The target is TsaE, a tRNA threonylcarbamoyladenosine biosynthesis protein from Bacteroidota.

Target sequence: MIRIEYTDINKLAEVANKIIERASHMRIWAFYGEMGVGKTTLIAELARQLGATTIVSSPTFAIVNEYQLLNDEKIYHFDFYRLANLNEVFDIGLDEYLASGHYCFMEWPEVAEPILQQYSFLKLLLEQNEKGNRYITINV

Starting minibinder: SREKIRKIIENMVEWMEKLLRRAREAAEEAAREGREEARKTAESIIELAPKLLKYYIKRIRKELEKQ

Predicted starting complex, target first:
Amino acid sequence: MIRIEYTDINKLAEVANKIIERASHMRIWAFYGEMGVGKTTLIAELARQLGATTIVSSPTFAIVNEYQLLNDEKIYHFDFYRLANLNEVFDIGLDEYLASGHYCFMEWPEVAEPILQQYSFLKLLLEQNEKGNRYITINV
Amino acid sequence: SREKIRKIIENMVEWMEKLLRRAREAAEEAAREGREEARKTAESIIELAPKLLKYYIKRIRKELEKQ
């Protein structure tokens, strides 16, 4: 268990670099924390540092964004906060994404925990205190 | 394998309770902050939770049949 503190959004790149250095071998990343704590912003910076060149939304599933990386690698970004109906959960074939070997970054992973427990995944918990300082706790 | 099934049921109940608690907390926070779309999303998760449970139970049943 590793805890990283940052007080300034300008430090986000430093934080993302530390996470990648320690955990880039892990392909499935589950981002826990309250809405508005900065999960999406952190994911965007992680994707940038992993080499993302383009973002393509699924034409069928609004909860999945796809980042293209070099060498045919991808990041699948799932945001279950955008879930409009359960058919998206049932229809997207989550196992195919999780077994693909590509990165899977998942917001509000509690929705998918029964499936996630069958895979090796990194837990990232983002928290913010009353002063606005942010903490990321990761399992290594 | 009565013990295995009992453990699976307990895990699913625990998961459902956590999901509902998390969604209620999110809805209350969004309401306090005036974030209407976030509140509606959290309330939708509460409403959909029984269907999620049915889905995962069917999935677990299929896995047990493979063994």

All structures and binding outcomes described here are computed predictions, not measurements.

The first candidate is A23->L, in the binder's first helix, where the alanine grazes target W108. The modeled complex suggests that this greatly loosens binding relative to the starting design, which remains the incumbent. The model finds no reliable placement for the variant; leucine may be too large for the space beside the tryptophan.

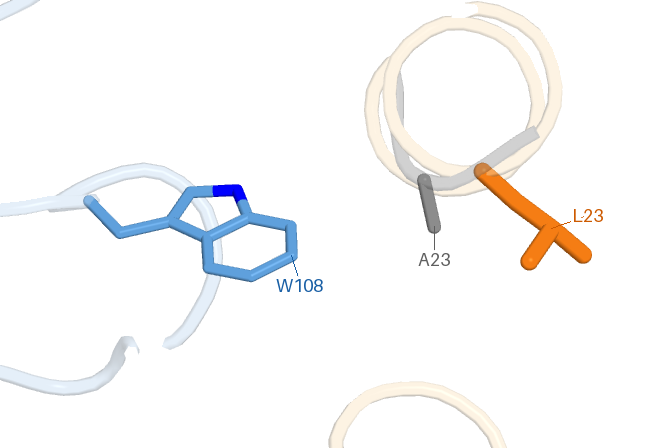
A23->L is overlaid on the earlier pose near target W108, with the old side chain gray, the new one orange and target residues blue. Here and below, any dashes link polar atoms that lie close in one sampled model; the text follows the consensus of the predictions, so the two can differ.

Y56->E changes a second-helix tyrosine that hydrogen-bonds to the backbone of target V111 and rests against P114 and I115. Under this variant, interaction is predicted to be strongly disfavoured, with no dependable pose. Glutamate probably suits this nonpolar patch poorly, and it cannot donate the tyrosine's hydrogen bond.

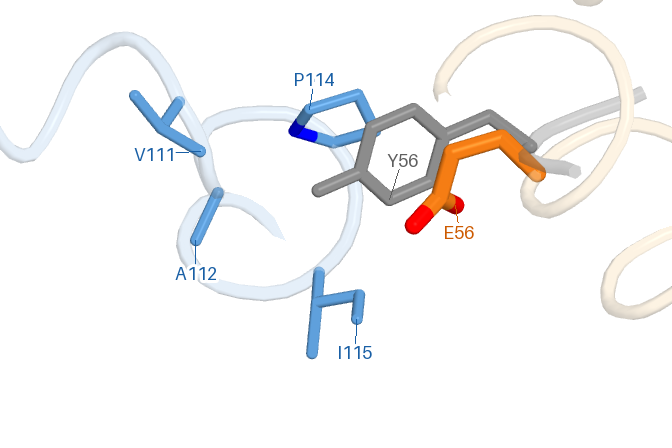
Y56->E is shown with target V111, P114 and I115.

Next comes W15->F + L20->A + I45->A. Binder W15 hydrogen-bonds to the backbone of target E110 and lies against P114, L20 makes no steady target contact, and I45 meets target L83 and W108. With these edits, the predicted hold loosens sharply and the docking becomes uncertain. The lost indole hydrogen bond, reduced packing or a weakened binder core could each be responsible.

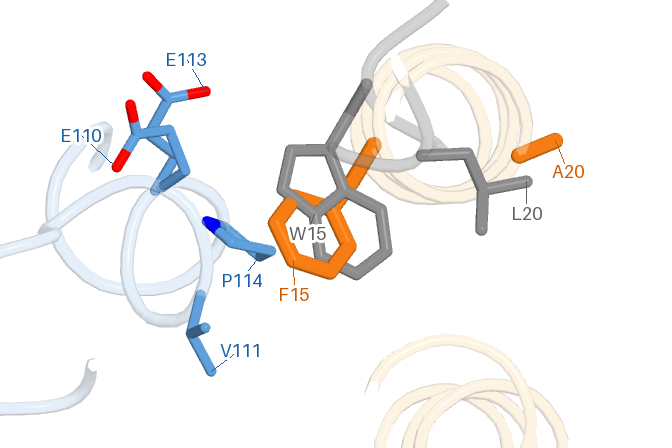
W15->F and L20->A are shown with target E110, V111, E113 and P114.

R35->Y alters the binder's connecting loop, where arginine only brushes target M35. Modeling suggests much looser binding than the incumbent's, with no settled pose. So slight a contact does not explain the loss.

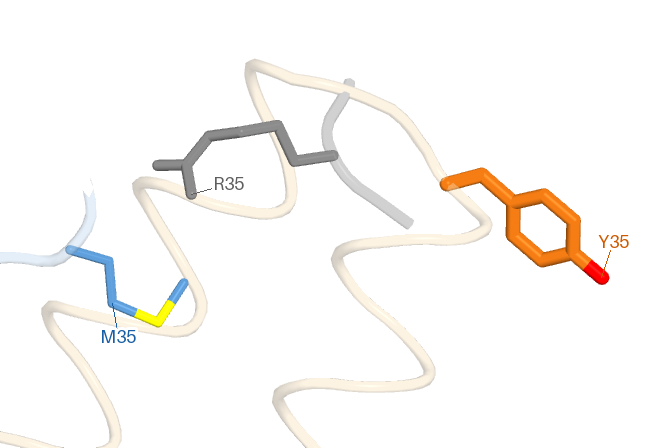
R35->Y is overlaid on the earlier pose beside target M35.

E29->P replaces a first-helix glutamate lying near the like charge of target E34. Interaction is expected to be heavily disfavoured, and the binder cannot be placed reliably. Proline lacks the backbone NH that a helix needs, so distortion probably outweighs any relief from repulsion.

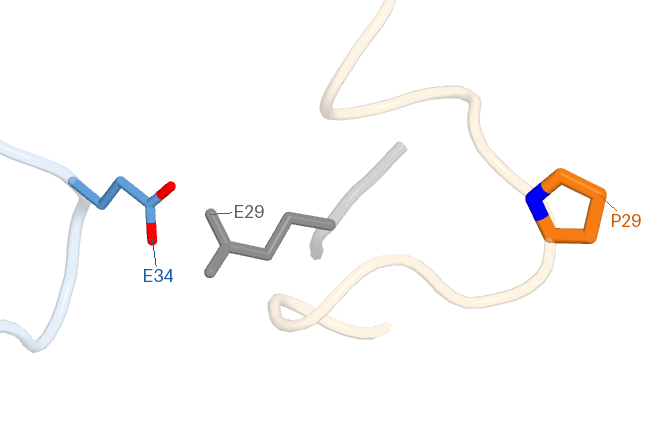
E29->P is overlaid on the earlier pose beside target E34.

In M12->P + L48->F + L52->Y, the original methionine touches target P114, binder L48 meets target N85 and L86, and binder L52 meets target L86 and V111. The computed hold loosens greatly, leaving no trustworthy complex. A helical proline and two bulkier aromatic side chains are all plausible causes.

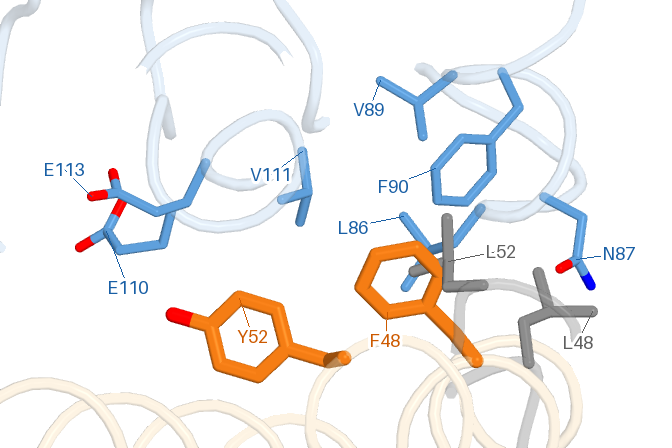
L48->F and L52->Y are shown with target residues including L86, F90 and V111.

R22->I replaces a first-helix arginine that forms a salt bridge with target E110, packs against it, and hydrogen-bonds to the backbone of G33, despite the nearby positive K39. The model suggests far looser binding and offers no convincing pose. Isoleucine can make neither polar interaction, which likely accounts for the loss.

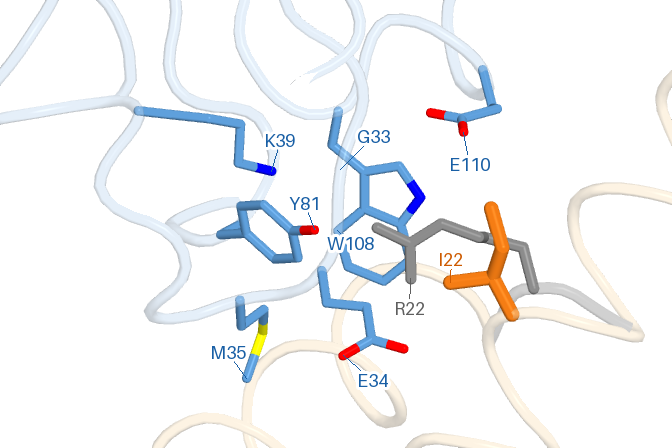
R22->I is overlaid on the earlier pose with target residues including G33, K39 and E110.

T41->N changes a second-helix threonine that lies against target Y81 and hydrogen-bonds to its backbone. Under this variant, interaction is predicted to be strongly favoured, and it becomes the incumbent. N41 keeps the packing but not the hydrogen bond. Instead, the backbone of binder A38 bonds to Y81, while binder A42 and I45 also close against that residue. The gain probably comes from a better seating of the helix around Y81, showing how an edit can act through its neighbours.

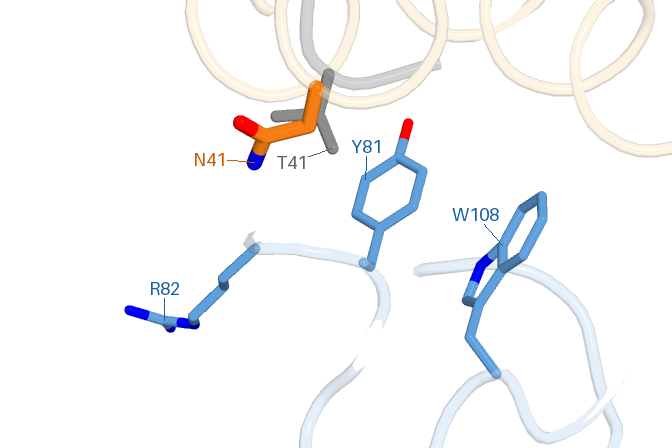
T41->N is shown with target Y81, R82 and W108.

S44->R lengthens a second-helix residue that has only marginal contact with target L83. The predicted hold is essentially unchanged, so the incumbent keeps its serine. Arginine reaches target A84, but this contact apparently adds little.

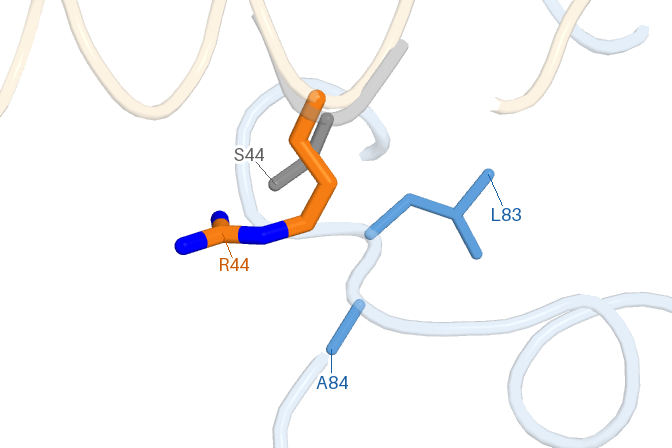
S44->R is shown with target L83 and A84.

R22->P + A23->S + N41->I alters the arginine tied to target G33 and E110, the alanine that, like R22, now rests on target W108, and the asparagine against target Y81. Modeling suggests much looser binding, without a credible pose. Losing arginine's polar contacts while putting proline in a helix could suffice, although the edits cannot be separated.

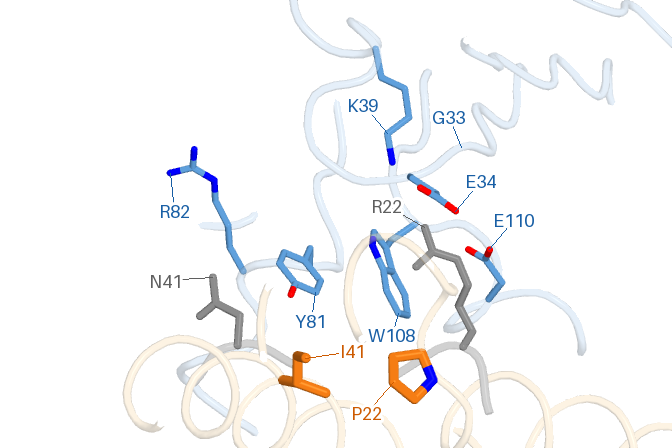
R22->P and N41->I are overlaid on the earlier pose with target residues including G33, Y81, W108 and E110.

Y56->I revisits the tyrosine that bonds to the backbone of target V111 and covers P114 and I115. Interaction is expected to be strongly disfavoured, and the placement is uncertain. Since both glutamate and isoleucine fare badly here, nonpolar character alone seems insufficient: the site probably needs tyrosine's reach, ring or hydroxyl.

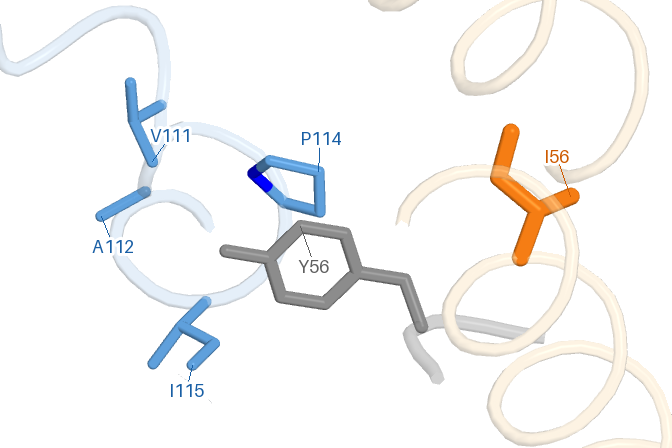
Y56->I is overlaid on the earlier pose with target V111, P114 and I115.

A23->E + N41->M + A42->V changes one binder residue against target W108 and two against target Y81. The modeled hold loosens drastically, with no reliable docking. All three side chains grow, so crowding is plausible, as is the cost of a charge beside W108.

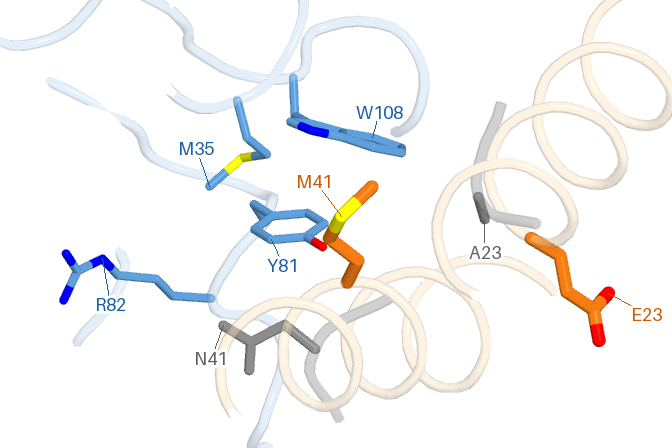
N41->M and A23->E are overlaid on the earlier pose with target residues including Y81 and W108.

In L19->F + S44->I + K51->F, the original leucine sits against target E110 and V111, while the serine and lysine skim target L83 and L86, respectively. The prediction is for far looser binding and no well-defined complex. Phenylalanine may overfill the space at binder position 19, but no candidate tests this alone.

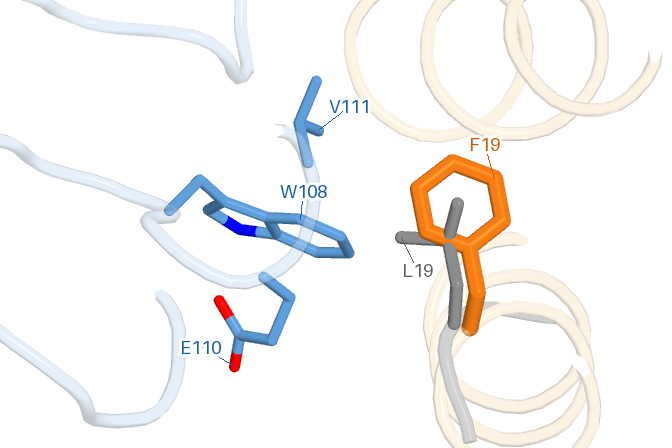
L19->F is overlaid on the earlier pose with target W108, E110 and V111.

N41->W + S44->F + I45->Y edits a stretch of the second helix where N41 touches target Y81, S44 grazes target L83, and I45 meets target Y81 and W108. Interaction is computed to be heavily disfavoured, and no pose is convincing. Three large rings together may prevent the helix from settling against Y81.

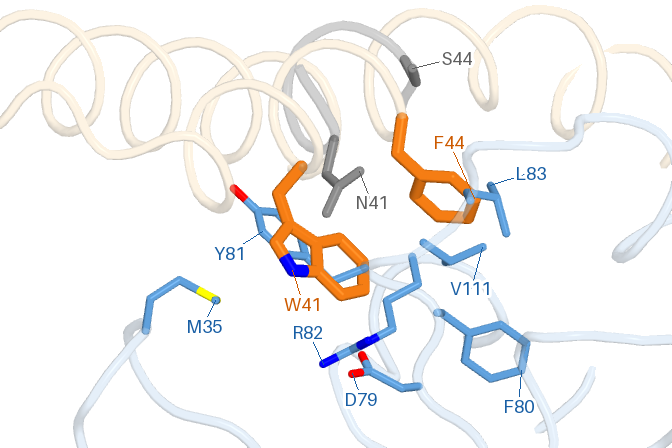
S44->F and N41->W are shown with target residues including Y81, R82 and L83.

K18->R + Y55->K + R59->K spans both helices. Binder K18 forms a salt bridge with target E113, and Y55 lies on target F90. Binder R59 pairs with target D95, touches I115 and hydrogen-bonds to Q118. The predicted hold is about the same, and the incumbent stays. R18 scarcely reaches E113, and K59 keeps D95 and I115 but loses Q118. Meanwhile K55 lies against target L86 and F90, and binder L52 and Y56 gain contact with F90. The extra packing may offset the lost polar contacts.

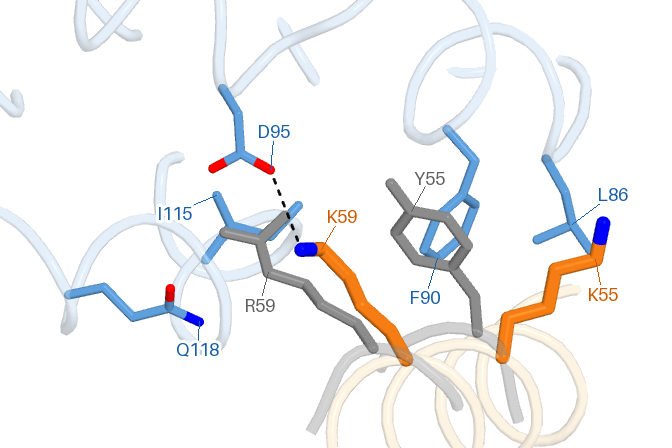
R59->K and Y55->K are shown with target L86, F90, D95, I115 and Q118.

Y55->G removes the side chain resting on target F90. The modeled complex suggests greatly loosened binding, with the binder's position unresolved. Lysine was tolerated here alongside other edits, so a ring seems dispensable. Glycine, however, offers no side chain for packing and tends to destabilize helices.

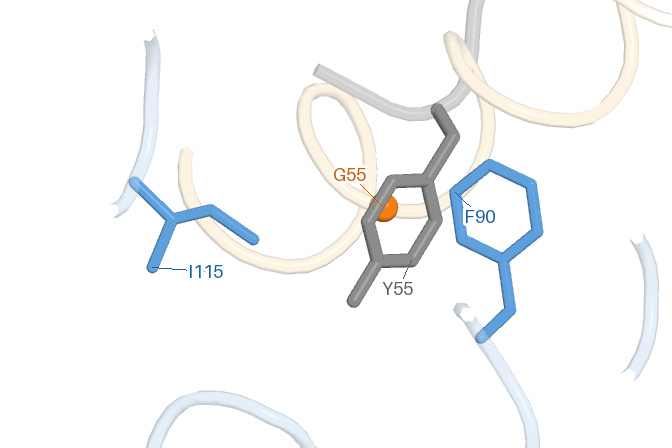
Y55->G is shown with target F90 and I115.

V13->I + S44->R + Y55->E changes a valine with no steady target contact, the serine skimming target L83, and the tyrosine on target F90. Under this variant, interaction is predicted to be favoured, and it becomes the incumbent. Binder I13 still makes no steady contact, R44 hydrogen-bonds to the backbone of target A84, and E55 packs against F90, presumably through its methylene groups. Binder L52, Y56 and R59 also gather around F90, although R59 gives up target D95 and I115. S44->R alone made no clear difference, and similar F90 packing appeared earlier without a net gain, so no single edit can take the credit.

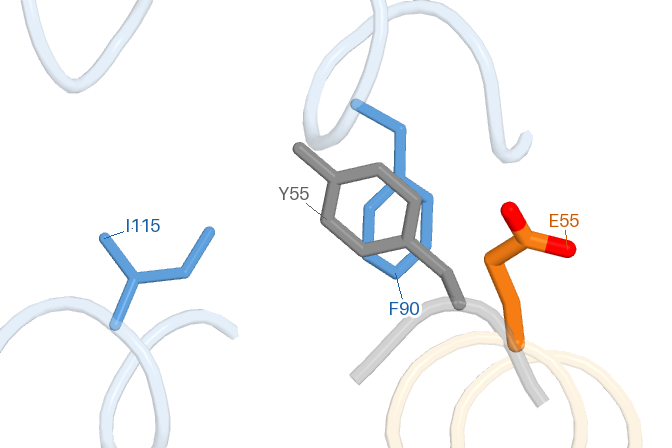
Y55->E is shown with target F90 and I115.

This candidate is the best overall, carrying V13->I + T41->N + S44->R + Y55->E. It is predicted to bind far better than the starting design, with a confidently modeled interface.

Final sequence: SREKIRKIIENMIEWMEKLLRRAREAAEEAAREGREEARKNAERIIELAPKLLKEYIKRIRKELEKQ

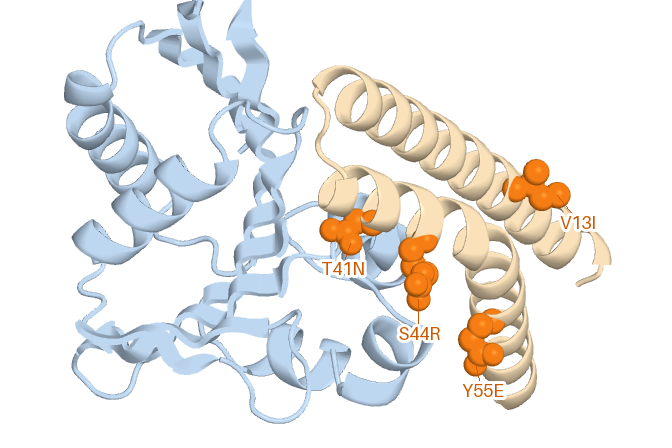
The final complex shows the target in pale blue, the binder in pale orange and the side chains changed from the start as orange spheres.

The predictions favor a binder that fits closely around target Y81 and W108, with asparagine at binder position 41, alanine at 23 and, less directly tested, compact A38, A42 and I45. They favor arginine at binder position 22 for target E110 and G33, and tyrosine at 56 for the V111 backbone, P114 and I115. Binder W15, L19, L48 and L52 complete the modeled interface, though they were only edited in combinations. Target F90 appears to want a side chain at binder position 55 long enough to lie against it, not necessarily an aromatic one, while position 44 accepts serine or arginine. The predictions argue against proline or glycine in the helices, added bulk beside Y81 and W108, and replacing R22 or Y56 with purely nonpolar side chains. Even the lightly engaged binder loop calls for caution, given the predicted loss with R35->Y.